Interviewer: The target is mannose-6-phosphate isomerase from Enterococcus faecium: MKARADLRRKPRHVKYFPGCSRELLCRCKYFETERICVNKGFSFSVLESSFQVLMCTEGIGGIETPTLTKVLRFNKGDTIFIPAGMGRCHIIGDATLLKIRC

The starting nanobody, numbered sequentially along its chain, is: QVQLQESGGGLVQAGGSLRLSCAASGSDFDSMVFGWYRQAPGKQRELVAHSRILPSNTYADSVKGRFTISRDNAKNTVYLQMNSLKPEDTAVYYCNAESFSRKAPDYDYWGQGTQVTVSS

Predicted complex (target, then binder):
Amino acid sequence: MKARADLRRKPRHVKYFPGCSRELLCRCKYFETERICVNKGFSFSVLESSFQVLMCTEGIGGIETPTLTKVLRFNKGDTIFIPAGMGRCHIIGDATLLKIRC
Amino acid sequence: QVQLQESGGGLVQAGGSLRLSCAASGSDFDSMVFGWYRQAPGKQRELVAHSRILPSNTYADSVKGRFTISRDNAKNTVYLQMNSLKPEDTAVYYCNAESFSRKAPDYDYWGQGTQVTVSS
Repeated sequence: MKARADLRRKPRHVKYFPGCSRELLCRCKYFETERICVNKGFSFSVLESSFQVLMCTEGIGGIETPTLTKVLRFNKGDTIFIPAGMGRCHIIGDATLLKIRC
Repeated sequence: QVQLQESGGGLVQAGGSLRLSCAASGSDFDSMVFGWYRQAPGKQRELVAHSRILPSNTYADSVKGRFTISRDNAKNTVYLQMNSLKPEDTAVYYCNAESFSRKAPDYDYWGQGTQVTVSS
């Protein structure tokens, strides 16, 4: 079947890692938005330079942070604010997230 | 469908050791986070140890340095190694699992418990 070649927006640039995939959606002067599809786990750091926001758009997961004694559960529709300087965080689950930082 | 079965409890003298096991069946073990809780008669259930994916597990202050949580993914089993046991460790010990898989019908599971009794 012949598809129209016109037309797509730029090709998606998905990077694959053990337990997740990552795709930069937008980077501008003020913020960066990344889509992360987690199917096992994903670790990241929240440094003093910026807080980060996670928005769960699909699925279920949990987040570990240095200050929590238990995994914080989240599901579709939840938004998690992570203050600057939190340090290393880990996501477990089966979820699609938007990760936003400034 | 997730079932947790504890074993390894029993009577032990103070200063002794026990290893509790929690066999998990009917689940995606890799998508689960496990903990051990205990409940002494007339007291509330309390956290003993929590398995974490970050470098360090979490322990109640009363058991730090004496208890170690671990897991064997090949056997779908979680362990609690209890050393230097004290009479105040006497309780029913419960395995807990939280599922973070869309495939699981529930997200919170408990075993039936195993009795640990530490004599003076």

Designer: All structures and effects on binding here are computed, not measured, and may be mistaken.

Interviewer: What does L54N do, in the binder's CDR2?

Designer: It ranks worse, so the starting design remains the parent. Leu54 lies against the target's Arg88, Cys89 and His90, and its backbone hydrogen-bonds to Glu64. The variant cannot be placed reliably, but a polar amide may suit that spot poorly.

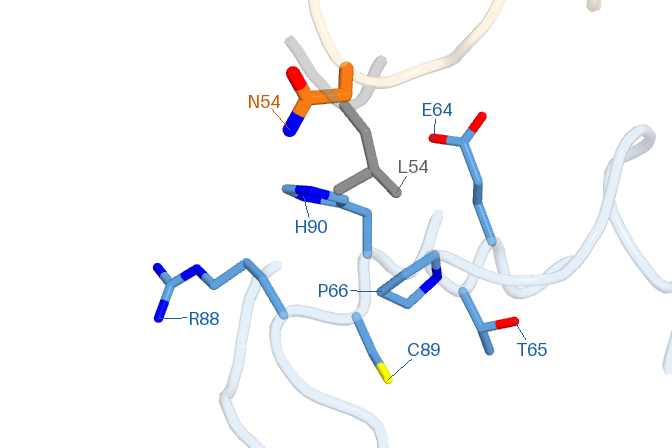
L54N, with the old side chain gray, the new one orange, and target residues including Glu64, Arg88, Cys89 and His90 blue. Only one of the repeated predictions is pictured each time, with dashes for its possible hydrogen bonds; some don't hold up in repeat predictions, and the text doesn't count them.

Interviewer: And I53L, next door?

Designer: That is a predicted gain, and it becomes the parent. Leucine keeps the backbone hydrogen bond to target Glu64 and the contact with His90, and also reaches Ile92. Branching farther from the backbone may fit this hydrophobic surface better. The binder's Arg52 also settles against target Glu64 but loses its hydrogen bond to Leu68.

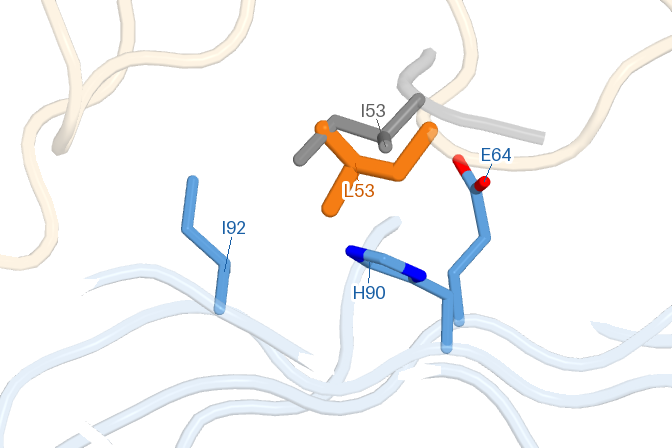
I53L with target Glu64, His90 and Ile92.

Interviewer: How does F100Y in CDR3 fare?

Designer: The predicted effect is negative, so Phe100 stays. Its ring rests on the target's Gly61, Gly62, Val71, Arg73 and Ile92. Tyrosine yields no dependable model, though its added hydroxyl may lack room or a partner there.

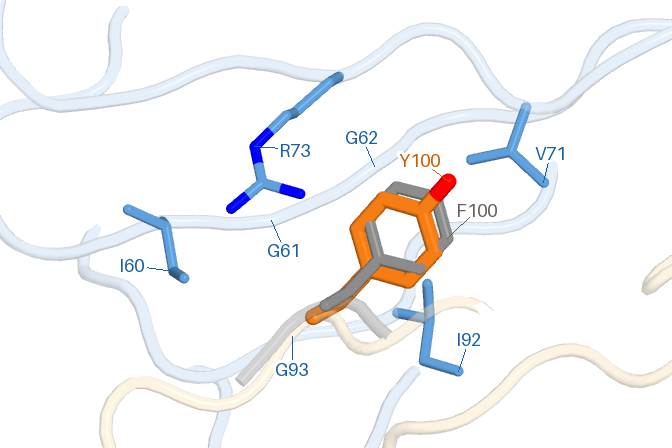
F100Y with target residues including Gly61, Gly62, Val71, Arg73 and Ile92.

Interviewer: What about S31Q in CDR1?

Designer: It ranks better and is carried forward. Serine only grazes target Ile92, whereas glutamine hydrogen-bonds to the backbones of Asn39 and Gly93 and lies against Gly93. Its extra length probably brings those groups within reach. The binder's Arg52 also regains its bond to target Leu68.

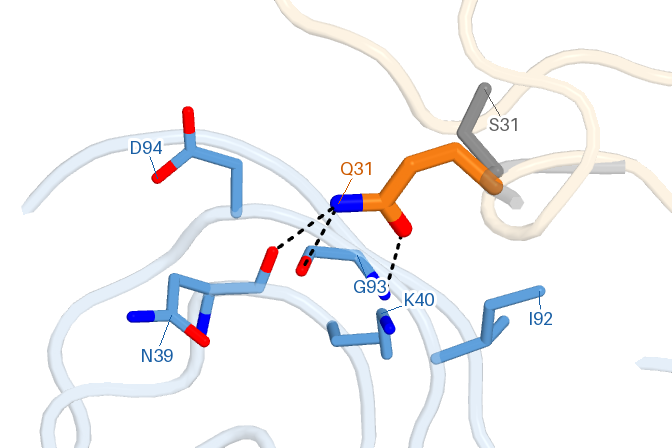
S31Q with target Asn39, Lys40, Ile92, Gly93 and Asp94.

Interviewer: What happens with L54F/S99G, spanning CDR2 and CDR3?

Designer: A large predicted loss, and the parent stands. Leu54 now touches the target's Glu64 through Pro66, Arg88 and Cys89, while the binder's Ser99 backbone hydrogen-bonds to target Arg73. The ring might crowd its site, or glycine might loosen CDR3, but the variant's placement is uncertain and neither replacement is isolated.

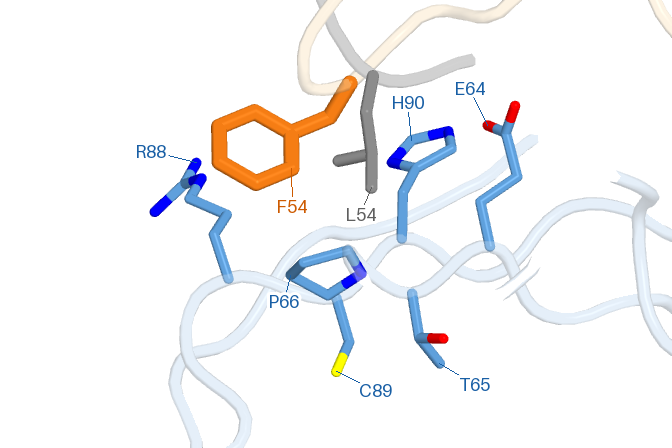
L54F with target residues including Glu64, Pro66, Arg88 and Cys89.

Interviewer: And R52E/F100L, in the same loops?

Designer: The pair ranks far worse and is dropped. Arg52 forms a salt bridge with target Glu64 and hydrogen-bonds to the backbones of Thr65 and Leu68. Glutamate could repel Glu64, and leucine lacks the flat face of the binder's Phe100. No reliable structure emerges, and either could be responsible.

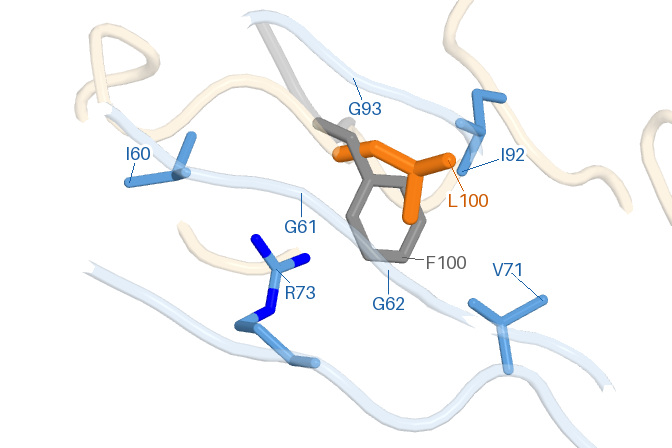
F100L laid onto the parent's pose, with target residues including Gly61, Gly62, Val71 and Ile92.

Interviewer: What does R52A do on its own?

Designer: The predicted effect is strongly negative, so Arg52 remains. The variant's pose is unresolved, but alanine can supply neither the salt bridge nor the side-chain hydrogen bonds. This suggests that losing arginine is costly even without charge reversal.

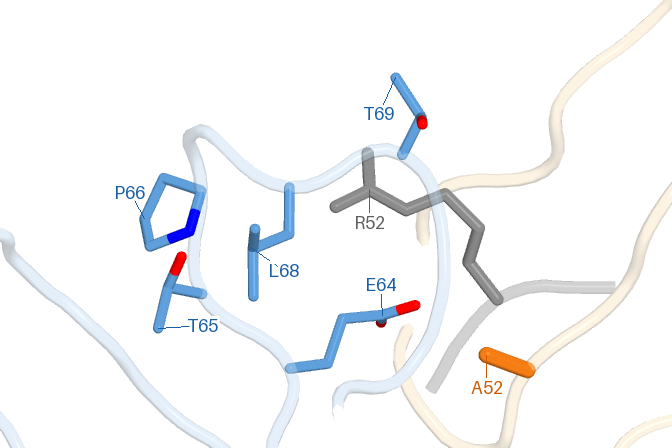
R52A laid onto the parent's pose, with target residues including Glu64, Thr65 and Leu68.

Interviewer: How about Y107H in CDR3?

Designer: It ranks better, giving a new parent. Both rings lie against target Arg73, so the contacts don't explain the difference.

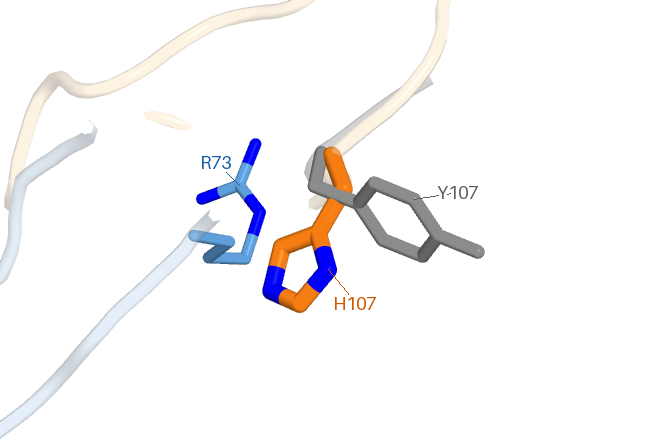
Y107H with target Arg73.

Interviewer: Where does L53E/S99H land?

Designer: It ranks far worse, and neither is kept. Both positions retain their backbone hydrogen bonds, but Glu53 loses leucine's packing against target Glu64, Val71 and Ile92, and the binder's Leu54 loses contacts too. A carboxylate beside hydrophobic residues and another acid is a plausible cause, although His99 may contribute.

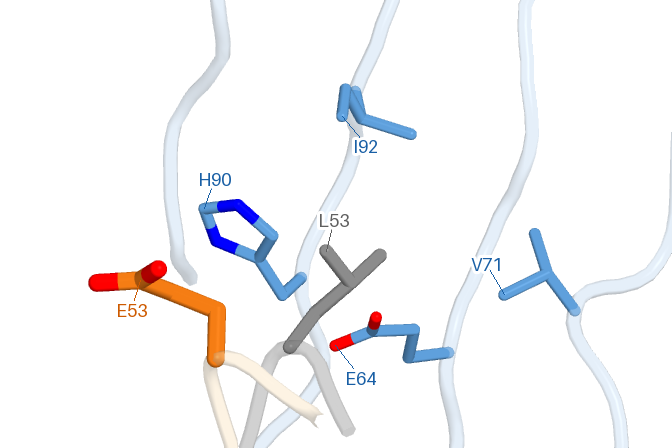
L53E with target Glu64, Val71, His90 and Ile92.

Interviewer: What comes of F100N?

Designer: A large predicted loss, leaving the parent unchanged. There is no trustworthy pose, but a small polar amide presumably cannot cover the target's glycines, Val71 and Ile92 as the phenyl ring does.

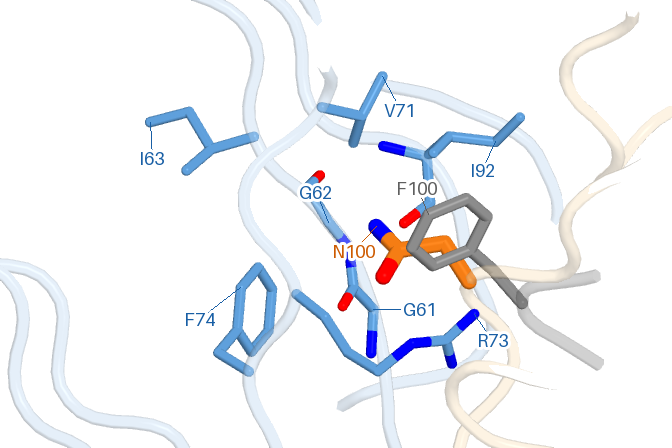
F100N laid onto the parent's pose, with target residues including Gly61, Gly62, Val71 and Ile92.

Interviewer: And S101A, just along CDR3?

Designer: It ranks worse, so serine stays. Either residue only brushes target Ile60, but the binder's Arg102 loses its contact with target Gly59. Serine may help shape the loop.

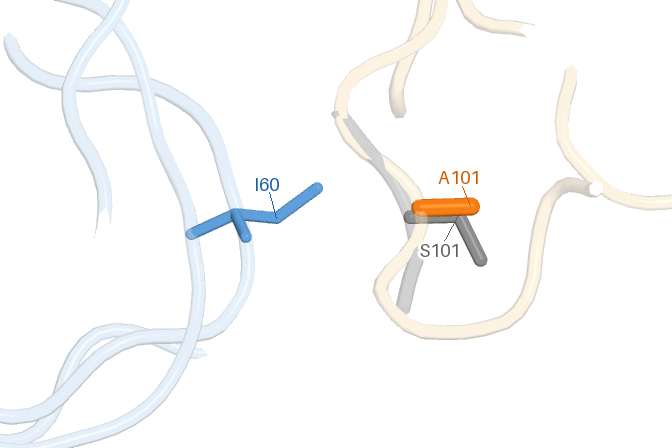
S101A with target Ile60.

Interviewer: How does F100L/R102G compare?

Designer: Its predicted effect is strongly negative, and it is discarded. Arg102 touches target Gly59 and holds Asp94 through a salt bridge and a hydrogen bond to its backbone. This step removes both that side chain and the binder's Phe100 ring. The variant cannot be modelled with confidence, and the costs cannot be separated.

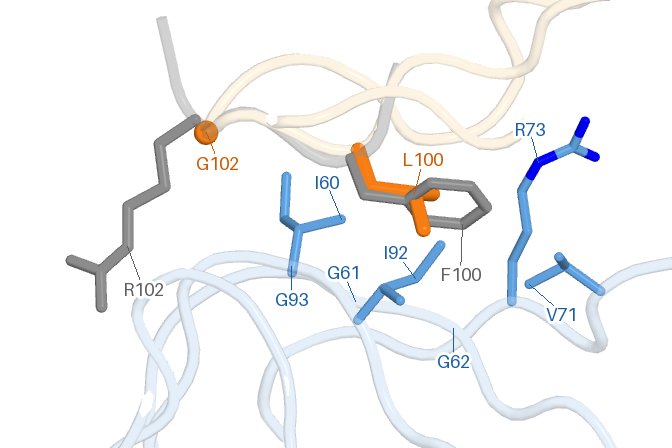
F100L/R102G with target residues including Ile60, Gly61, Val71, Arg73 and Ile92.

Interviewer: What about S101G?

Designer: It ranks far worse, and the parent holds. The glancing contact with target Ile60 persists, while the binder's Asp30 loses touch with target Lys40. That hardly explains so large a drop; glycine may make CDR3 too flexible.

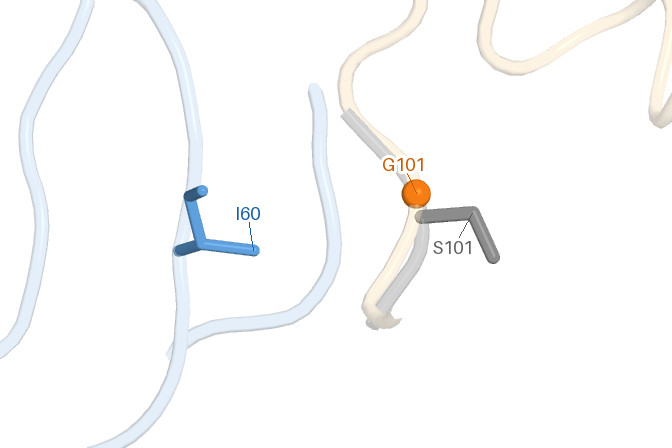
S101G with target Ile60.

Interviewer: What does V33N do in CDR1?

Designer: It brings a large predicted loss and is set aside. Valine sits against target Val71, whereas asparagine only skims Val71 and Ile92. This hydrophobic patch probably offers an amide little in return for shedding water.

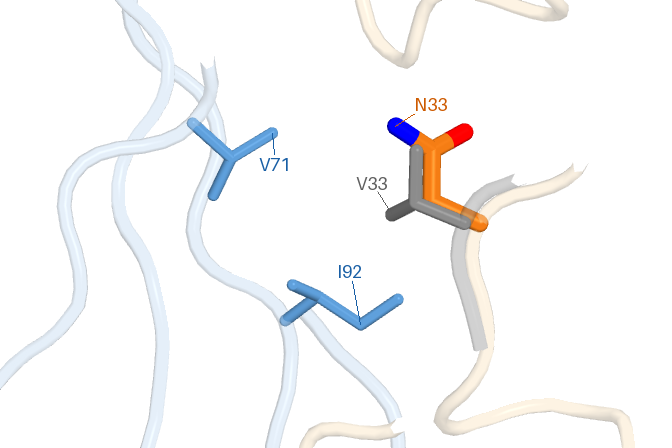
V33N with target Val71 and Ile92.

Interviewer: And V33L/L54G?

Designer: The predicted effect is positive, and both enter the parent. Leu33 reaches target Ile92 as well as Val71. Gly54 gives up leucine's packing but keeps the backbone hydrogen bond to target Glu64, while the binder's Arg52 loses its bond to target Thr65. Fuller hydrophobic coverage may outweigh those losses, but neither replacement can take sole credit.

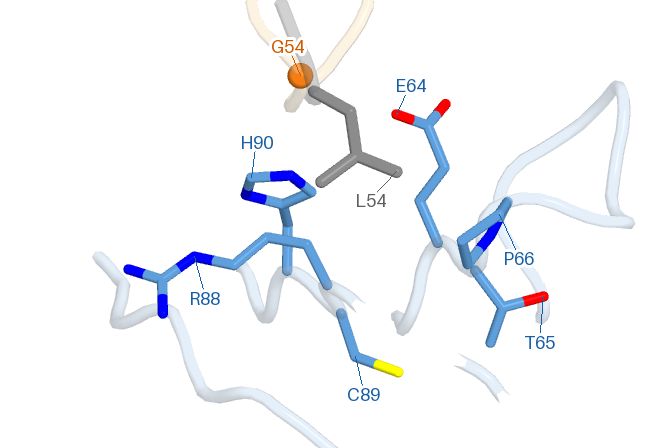
L54G with target residues including Glu64, Pro66, Arg88 and Cys89.

Interviewer: How does G54A fare from there?

Designer: It ranks about the same, so glycine stays. The backbone bond to target Glu64 survives, though the binder's Arg52 loses its bond to target Leu68. The methyl group appears to add nothing useful.

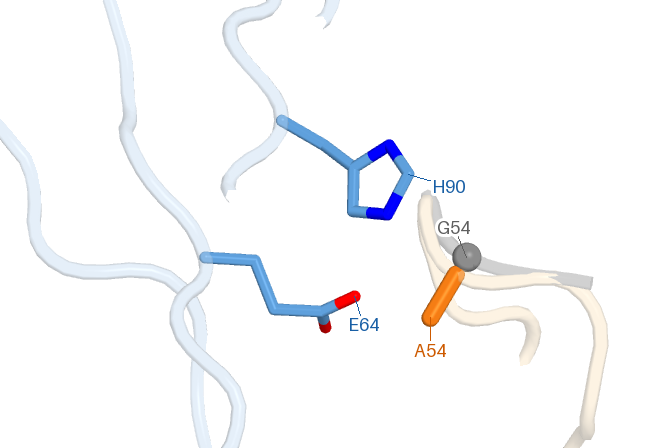
G54A with target Glu64 and His90.

Interviewer: What about T58N/S99V, in CDR2 and CDR3?

Designer: That step is a predicted gain, and both are kept. Thr58 has no stable target contact, while Asn58 lightly touches target Thr69. Val99 preserves the backbone bond to target Arg73. Elsewhere, the binder's Arg102 gains contact with target Ile60, and its Leu33 loses target Ile92. Valine might stiffen the loop, but these small shifts don't reveal which replacement helps.

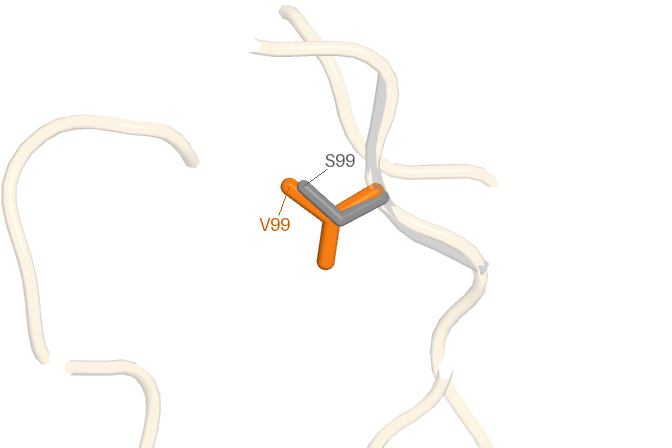
S99V, with no target residue close enough to be drawn.

Interviewer: Which design ranks best overall?

Designer: The one carrying S31Q/V33L/I53L/L54G/T58N/S99V/Y107H. It ranks far better than the start, and its interface is predicted with confidence. Its sequence is: QVQLQESGGGLVQAGGSLRLSCAASGSDFDQMLFGWYRQAPGKQRELVAHSRLGPSNNYADSVKGRFTISRDNAKNTVYLQMNSLKPEDTAVYYCNAEVFSRKAPDHDYWGQGTQVTVSS

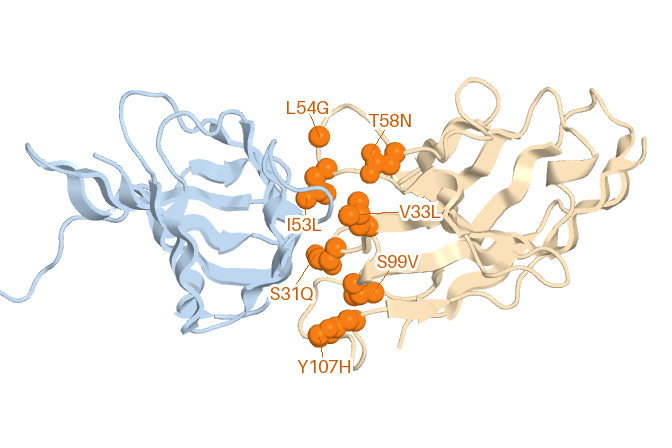
The final complex, with the target pale blue, the binder pale orange, and side chains that differ from the start as orange spheres.

Interviewer: So what does this target want from a binder?

Designer: The predictions favor a hydrophobic center over the target's Val71 and Ile92, supplied by the binder's Phe100, Leu53 and Leu33. Around it, they favor long polar side chains: Arg52 for target Glu64, Arg102 for target Asp94, and Gln31 for the target backbone at Asn39. Arg102 is never replaced alone, so its case rests mainly on contacts.

Binder positions 54 and 99 bond through their backbones, and the best design has glycine and valine there, with alanine comparable at 54. Serine is preferred at 101 and histidine over tyrosine at 107, for less clear reasons.

The predictions disfavor asparagine at 33, 54 or 100, tyrosine at 100, removing Arg52, and trimming Ser101. Acidic side chains at 52 or 53, close to target Glu64, also look unfavorable, though that evidence comes only from paired replacements.